Interviewer: A tryptophan sits on a strand at the site in question, on a transcription elongation factor family protein from Alteromonadales. The binder is a 63-residue minibinder with two helices.

The target sequence is: MGENMNTRPNIVISCVDMAVIEHHLDETRLPREFLDELEVELARAKIVEPNVMPANVACLNRQVTFKVLETGKVFTKTLTAPDQVDKYDDSLSVFAPLGAALIGLSVGQSIQWKTNRGLQSVEIVHVAS

The starting binder is: NNEDLEPNSFAGKLKRSRELLKELYAELTAQEGQGSKKEQKKRKKSLKEIAIYIKDYDEFFAQ

A model of the two together, with the target as the first chain:
């Protein structure tokens, strides 16, 4: 989360996606600690109606292209609910660590973390629906 | 209730998440065959989900 975690813009989530995610949070058997950061971000999320959801925001059932800035590697994944990972060839569950980090971010936004090998950053470069 | 964690950074949580997933996977694997048929089915689904998340983590973070 870096030093400026409380200065990050609130993520944007549709009310429909929020209901889907909350349903899965209620039923999950994963440890609470595994999903803590996602729950914190959801609690401060800007919730919108689906018809005004910005097109450039990572959300469920959208294909998200992101870049690991330190290596230059680019990935394209479609965010899904945990029970729908078979829906797409390139699915990434919103409960997977990276999926939880990307949900609700806009093109041009990035998230940073420190690893054993130094700082690592992922930037959203494109979102398609 | 541990409310006071130095590694509340996103990086600390990601590393801790992989460790927790591996521990949970081992715990559930050790319970194989135990419980009702309903409990055994739920355990199998959880193991599949956890395996997918570990694979995704390793693909992106390589450790």
């Amino acid at each position: 989360m870096g030093e400026n975690m409380n200065t990050r813009p609130n993520i944007v989530i549709s009310c429909v996606d929020m209901a889907v995610i909350e349903h899965h949070l209620d039923e999950t058997r994963l440890p609470r600690e595994f999903l803590d950061e996602l729950e914190v971000e959801l609690a401060r999320a800007k919730i919108v109606e689906p018809n005004v959801m910005p097109a450039n925001v990572a959300c469920l059932n959208r294909q998200v292209t992101f870049k690991v800035l330190e290596t230059g590697k680019v990935f394209t994944k479609t965010l899904t609910a945990p029970d729908q990972v078979d829906k797409y060839d390139d699915s990434l569950s919103v409960f997977a660590p990276l999926g939880a980090a990307l949900i609700g971010l806009s093109v041009g936004q990035s998230i940073q973390w420190k690893t054993n090998r130094g700082l690592q950053s992922v930037e959203i470069v494109h979102v398609a629906s | 209730n541990n409310e006071d964690l130095e590694p509340n950074s996103f990086a600390g949580k990601l590393k801790r998440s992989r460790e927790l997933l591996k521990e949970l996977y081992a715990e559930l694997t050790a319970q194989e065959g135990q419980g009702s048929k309903k409990e055994q089915k739920k355990r199998k689904k959880s193991l599949k989900e956890i395996a997918i998340y570990i694979k995704d983590y390793d693909e992106f973070f390589a450790q």

How do they meet?

Designer: Every structure and binding effect here is a computer prediction, not a measurement. The binder's first helix lies against the target's Phe34, Pro97 and that tryptophan, Trp113. Its second helix sets aromatic rings against the target's loop around Phe95 and the strands nearby. Each round makes replacements in the running best and is compared with it.

Interviewer: Estimate whether K13E, S17N and Y53S together improve, impair or maintain binding.

Designer: They likely impair it. In the starting binder, Lys13 touches the target's Glu37, Ser17 meets its Phe34, and Tyr53 lies against Leu30, Phe34 and Phe95 while hydrogen bonding to Ser93. The variant has no reliable placement. Losing the ring and putting an acid beside Glu37 could both hurt, but their effects aren't separated.

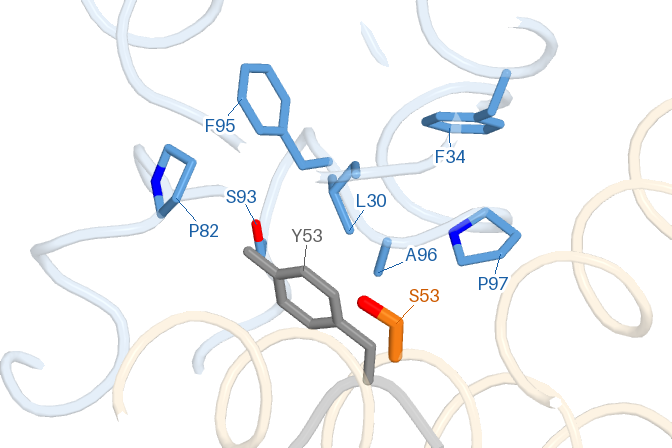
Y53S near the target's Leu30, Ser93 and Phe95, with the old side chain gray, the new one orange and target residues blue. Throughout, dashed lines are the polar contacts of just the one model drawn; some don't hold up in repeat predictions, and the text doesn't count them.

Interviewer: Do L20V, I52T and F60Y make this a weaker binder?

Designer: Yes, weaker by prediction, with no dependable pose. The binder's Leu20 rests on the target's Glu33, and Ile52 only grazes Val85. Binder Phe60 sits among the target's Phe66, Phe75, Lys77 and Leu98. A hydroxyl may be unwelcome in those mostly oily surroundings, though the other replacements could contribute.

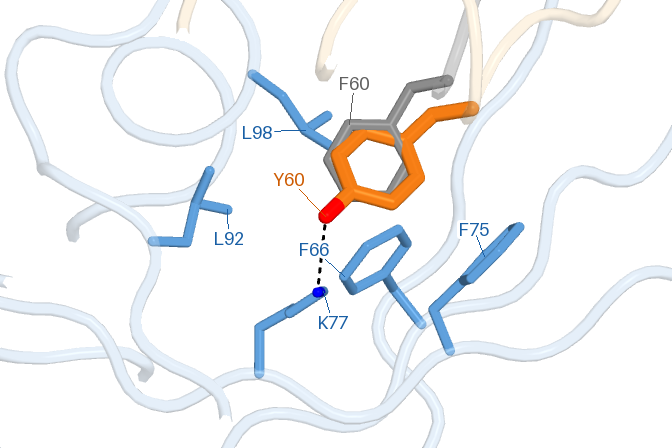
F60Y beside the target's Phe66, Phe75 and Leu98.

Interviewer: Say whether E49Q raises binding.

Designer: It doesn't; it lowers predicted binding and leaves the placement uncertain. The binder's Glu49 only brushes the target's Leu30, Pro82 and Phe95. Glutamine keeps the shape and removes the charge, and such faint contacts don't explain the loss.

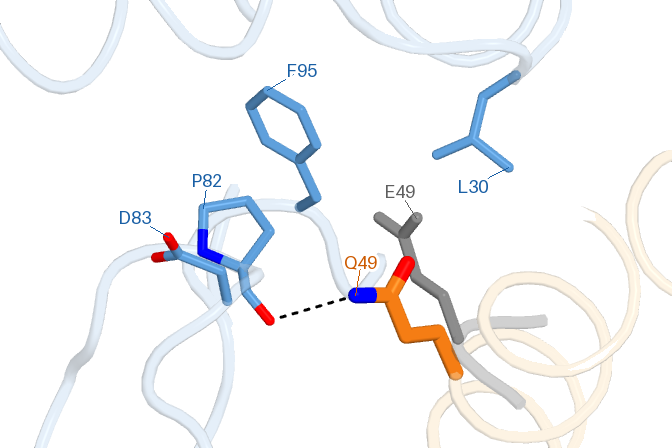
E49Q near the target's Leu30, Pro82 and Phe95.

Interviewer: Is binding better after F61Y, or not?

Designer: Not. It's predicted to be worse, and the complex can't be modelled with confidence. The binder's Phe61 lies against the target's Leu98 and Trp113. Tyrosine adds only a hydroxyl, so I infer that this spot prefers a wholly nonpolar ring.

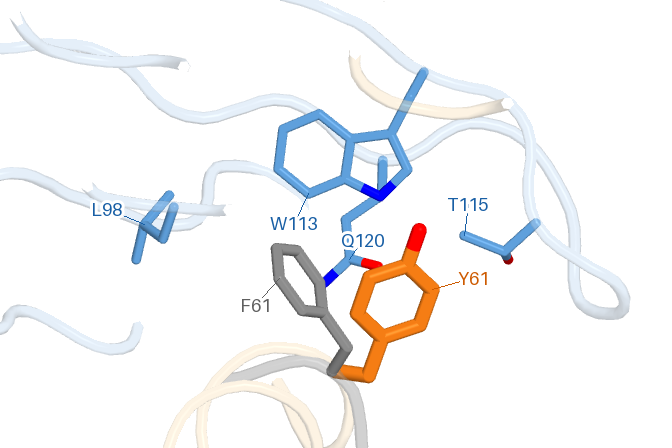
F61Y, laid onto the earlier pose, near the target's Leu98 and Trp113.

Interviewer: Is S17I likely to be harmful to binding?

Designer: No, likely very beneficial, and it becomes the running best. On the binder's first helix, Ser17 touches the target's Phe34, whereas isoleucine reaches Pro97 as well. A branched hydrocarbon probably covers those nonpolar rings better than a small polar side chain can. The pose also shifts: binder Glu6 gains a hydrogen bond to the backbone of the target's Gln112, while binder Leu21 loses contact with Phe34.

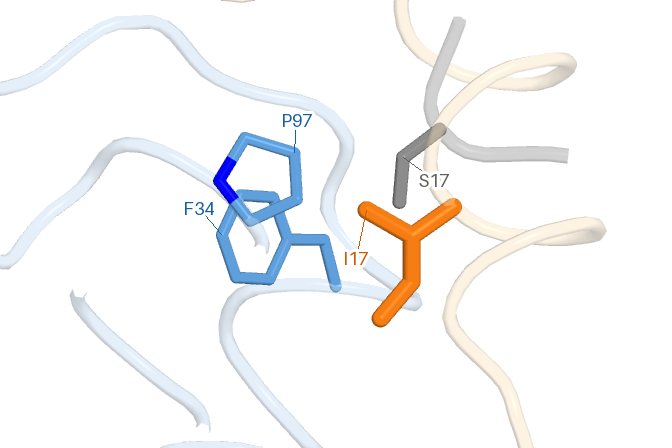
S17I against the target's Phe34 and Pro97.

Interviewer: Estimate what D4E, G12A and E49K do to binding.

Designer: They likely impair it severely, leaving no trustworthy pose. All three original residues make only glancing contact with the target: Asp4 with Arg8, Gly12 with Gln112 and Trp113, and Glu49 around Pro82. The binder's loop may need glycine's flexibility, or the charge reversal may matter, but the contacts don't settle it.

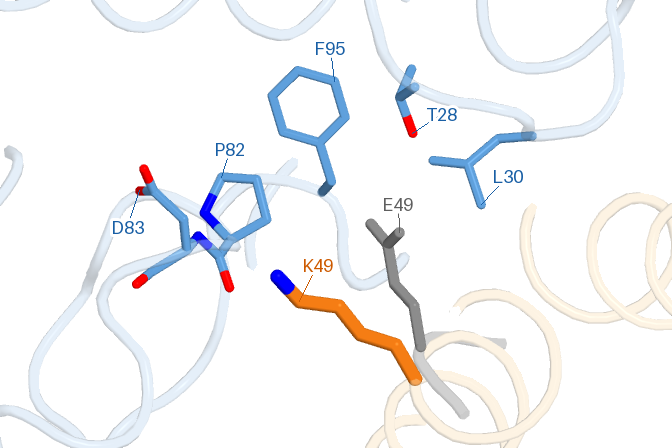
E49K, laid onto the earlier pose, near the target's Leu30, Pro82 and Asp83.

Interviewer: Do E49Q, Y53L and F60L weaken the binder?

Designer: Yes, it's predicted to be much weaker, with no convincing placement. Besides changing the marginal Glu49, this removes two of the binder's rings. Tyr53 spans the target's Phe95, Ala96 and Pro97 and bonds to Ser93, while Phe60 nestles against Phe66 and Phe75. Leucine is oily too, but probably can't fill the same space. No single replacement can be blamed.

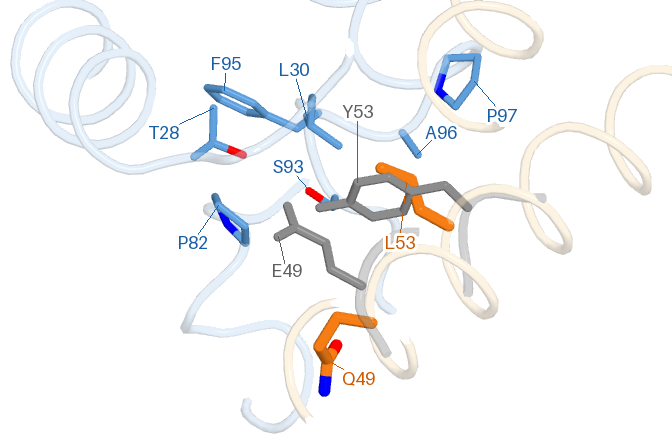
Y53L and E49Q, laid onto the earlier pose, near the target's Pro82, Ser93 and Phe95.

Interviewer: Say whether K15D, L24E and I52K raise binding.

Designer: They do in the prediction, and all are carried forward. The binder's Asp15 touches the target's Thr115, as lysine did. Glu24 keeps leucine's contact with the target's Pro31 but loses Leu30, and Lys52 skims Ser91, where isoleucine had no steady partner. Binder Leu21 regains Phe34, while Glu6 loses its bond to Gln112. Charged side chains may suit these edge positions, but the contacts don't single out a cause.

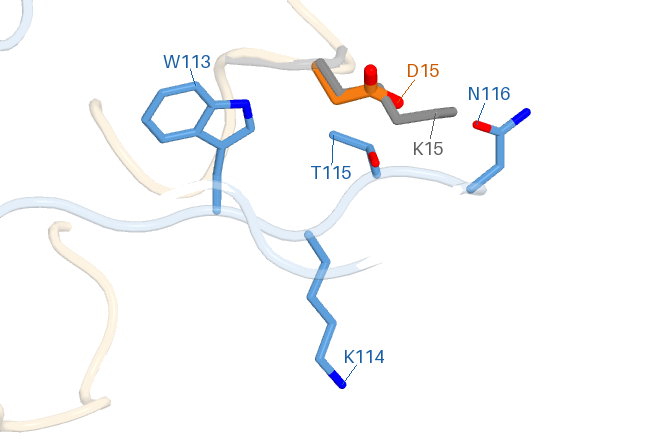
K15D near the target's Lys114 and Thr115.

Interviewer: Is binding better after E6D, or not?

Designer: Not. It's computed to be far worse. In the binder's opening loop, Glu6 lightly touches the target's Thr7 and Gln112, and the shorter aspartate holds nothing steadily. Binder Leu5 gains the target's Trp113, but Leu14 loses Ala101, Leu21 loses Phe34, and Tyr53 loses Pro97. That loosening of the central packing may be the real cost in this sequence.

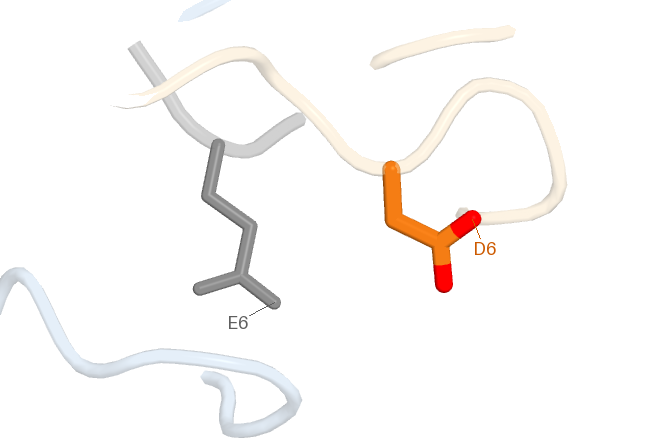
E6D, with the old binder laid onto the new pose and no target residue close enough to draw.

Interviewer: Are L14I, L20A and Y53F likely to be harmful?

Designer: Yes, likely very harmful, and the pose becomes uncertain. The binder's Leu14 fits among the target's Pro97, Ala101 and Trp113, and Leu20 covers Pro31 and Glu33. The replacements reshape the former, shorten the latter and remove the hydroxyl through which binder Tyr53 bonds to the target's Ser93. Any of these could matter.

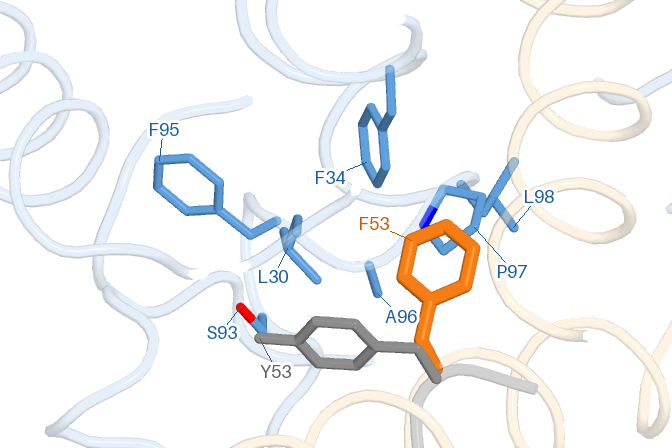
Y53F, laid onto the earlier pose, near the target's Ser93, Phe95 and Pro97.

Interviewer: Estimate whether D4F, G12V and R16T improve, impair or maintain binding.

Designer: They likely impair it. Binder position 4 has no steady partner either way, and Val12 grazes the target's Gln112 and Trp113 just as glycine does. The clearest change is that binder Arg16's salt bridge to the target's Glu33 disappears, since threonine is short and uncharged. That is a plausible cause, though it isn't isolated.

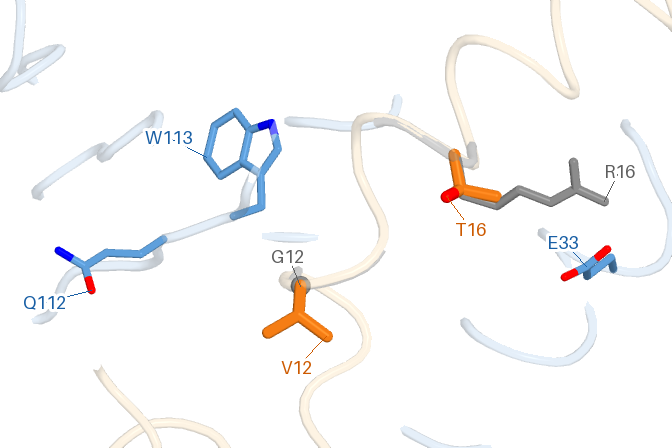
G12V and R16T with the target's Glu33, Gln112 and Trp113.

Interviewer: Do E6D, K22V and E49Q make it a weaker binder?

Designer: No, a stronger one by prediction, and this becomes the running best. The binder's Asp6 now forms a salt bridge with the target's Arg8, replacing glutamate's faint contacts. Binder Leu5 meets the target's Trp113 and makes a backbone hydrogen bond to Gln112. Position 22 has no steady target contact before or after, and Gln49 only brushes Pro82.

E6D and E49Q each fare worse alone in earlier designs, so their effects seem to depend on the surrounding sequence. K22V is the new ingredient, but its contacts offer no explanation.

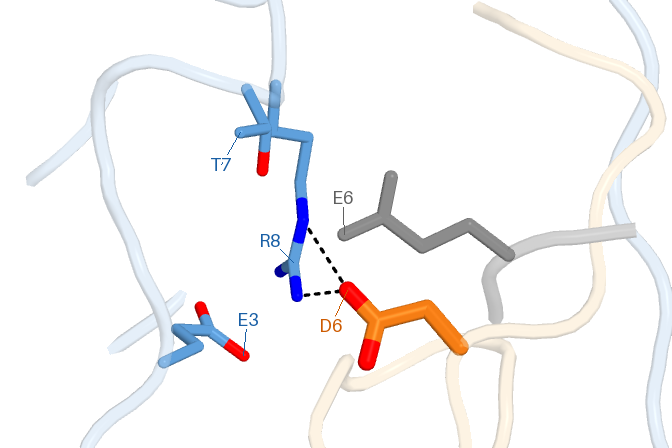
E6D near the target's Thr7 and Arg8.

Interviewer: Say whether A11M raises binding.

Designer: It doesn't; predicted binding falls. The binder's Ala11 rests on the target's Ile111, and methionine reaches Ala101 too. However, binder Leu5 loses its backbone bond to the target's Gln112. The extra bulk may nudge the loop off that strand.

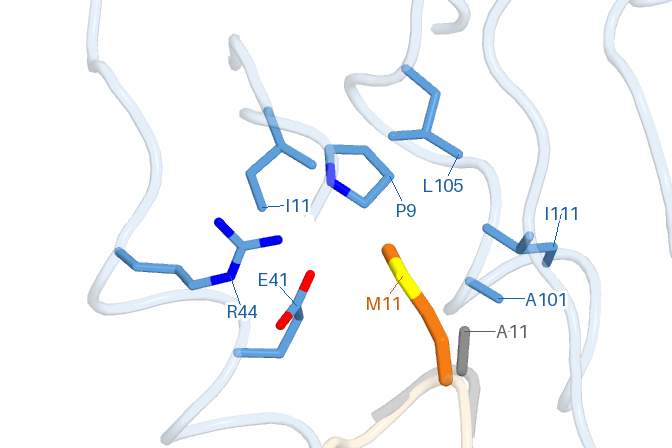
A11M near the target's Ala101, Leu105 and Ile111.

Interviewer: Is binding better after D6E, D15K and E24L, or not?

Designer: Not. The prediction is worse. These restore three starting residues. The binder's Glu6 gives up aspartate's salt bridge with the target's Arg8 for hydrogen bonds involving the backbone, while Leu5 loses hold of Gln112 and Trp113. Binder Lys15 still touches the target's Thr115. Leu24 adds packing but forfeits the salt bridge to the target's Arg29 that Glu24 makes in the running best. The lost charge pairs and loop contacts may outweigh the gains.

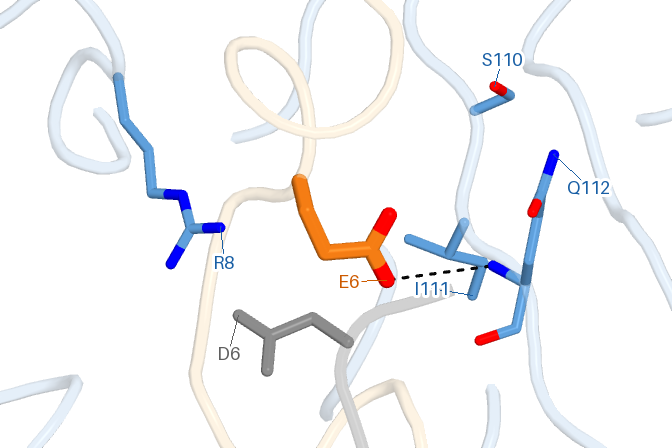
D6E near the target's Arg8, Ile111 and Gln112, with the old binder laid onto the new pose.

Interviewer: Is A11Q likely to be harmful to binding?

Designer: Yes, likely very harmful. Glutamine keeps alanine's contact with the target's Ile111 and adds Trp113. Yet the binder's Leu5, Asp6 and Tyr57 lose their polar links to the target's Gln112, Arg8 and Trp113, respectively. As with methionine, a longer side chain seems to disturb the loop, and burying an amide may add to the cost.

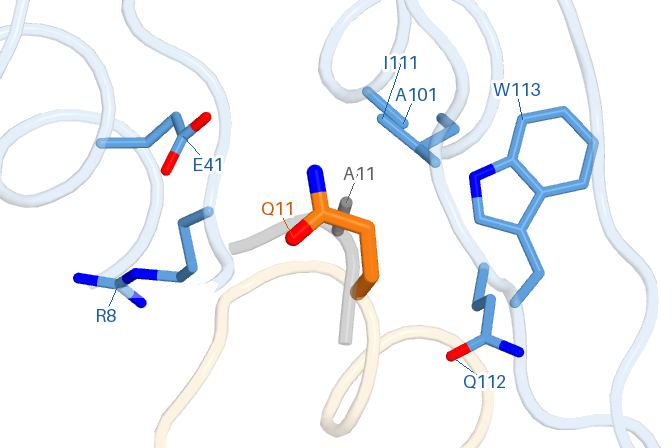
A11Q near the target's Ile111, Gln112 and Trp113.

Interviewer: Estimate the effect of R16K, Y53D and F61Y on binding.

Designer: They likely impair it greatly. The binder's Lys16 barely reaches the target's Glu33, losing arginine's salt bridge. Asp53 keeps only Ala96 from tyrosine's broad footprint. Tyr61 hydrogen bonds to the target's Thr115 and the backbone of Arg117, but leaves Val68, Leu98 and Trp113, which phenylalanine covers. The new polar bonds apparently can't repay the combined losses.

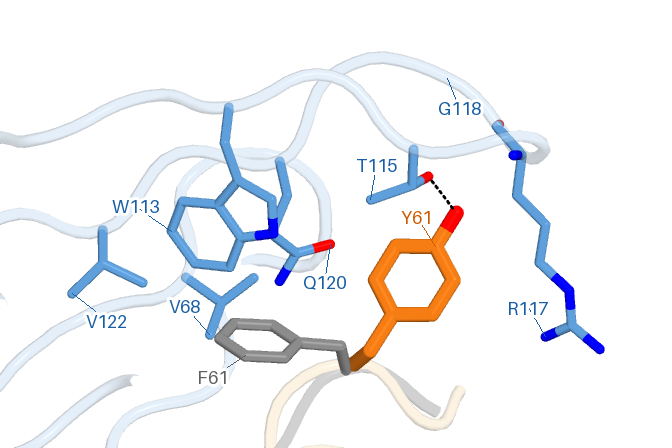
F61Y near the target's Trp113, Thr115 and Arg117.

Interviewer: Which design comes out best overall?

Designer: The one carrying E6D, K15D, S17I, K22V, L24E, E49Q and I52K. It has a confidently modelled interface and is predicted to bind far better than the start.

Its sequence is: NNEDLDPNSFAGKLDRIRELLVEEYAELTAQEGQGSKKEQKKRKKSLKQIAKYIKDYDEFFAQ

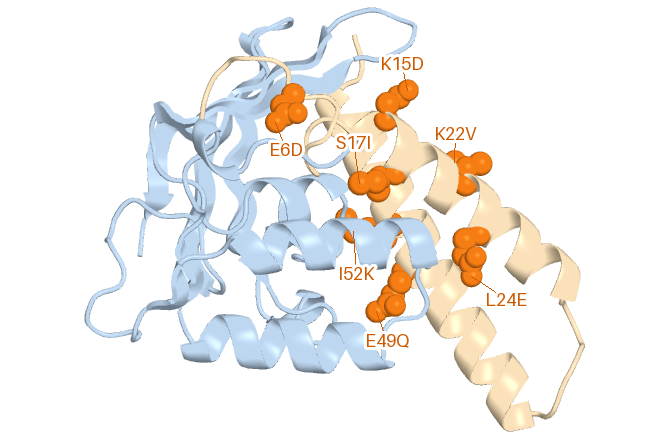
The final complex, with the target pale blue, the binder pale orange and side chains that differ from the start as orange spheres.

Interviewer: What does this target want from a binder?

Designer: The predictions favor a nonpolar center. The best-supported choice is isoleucine at binder position 17, over the target's Phe34 and Pro97, with the binder's Phe10, Leu14, Leu20 and Leu21 extending that surface. On the second helix they favor Tyr53 bonding to the target's Ser93, Tyr57 bonding to its Trp113, and phenylalanines at 60 and 61 around its Leu98. Only position 61 among these rings is changed alone.

At the rim, they favor the binder's Arg16 and Lys13 facing the target's Glu33 and Glu37, and the binder's Glu24 and Asp6 facing the target's Arg29 and Arg8, although Asp6 is favored only in combination. A small alanine at binder position 11 appears to let Leu5 lie along the target's strand at Gln112.

They disfavor longer side chains at 11, a hydroxyl at 61, and combinations that shrink the rings at 53 and 60 or break the salt bridges. Added contacts tend not to help when they displace the ones holding the interface together.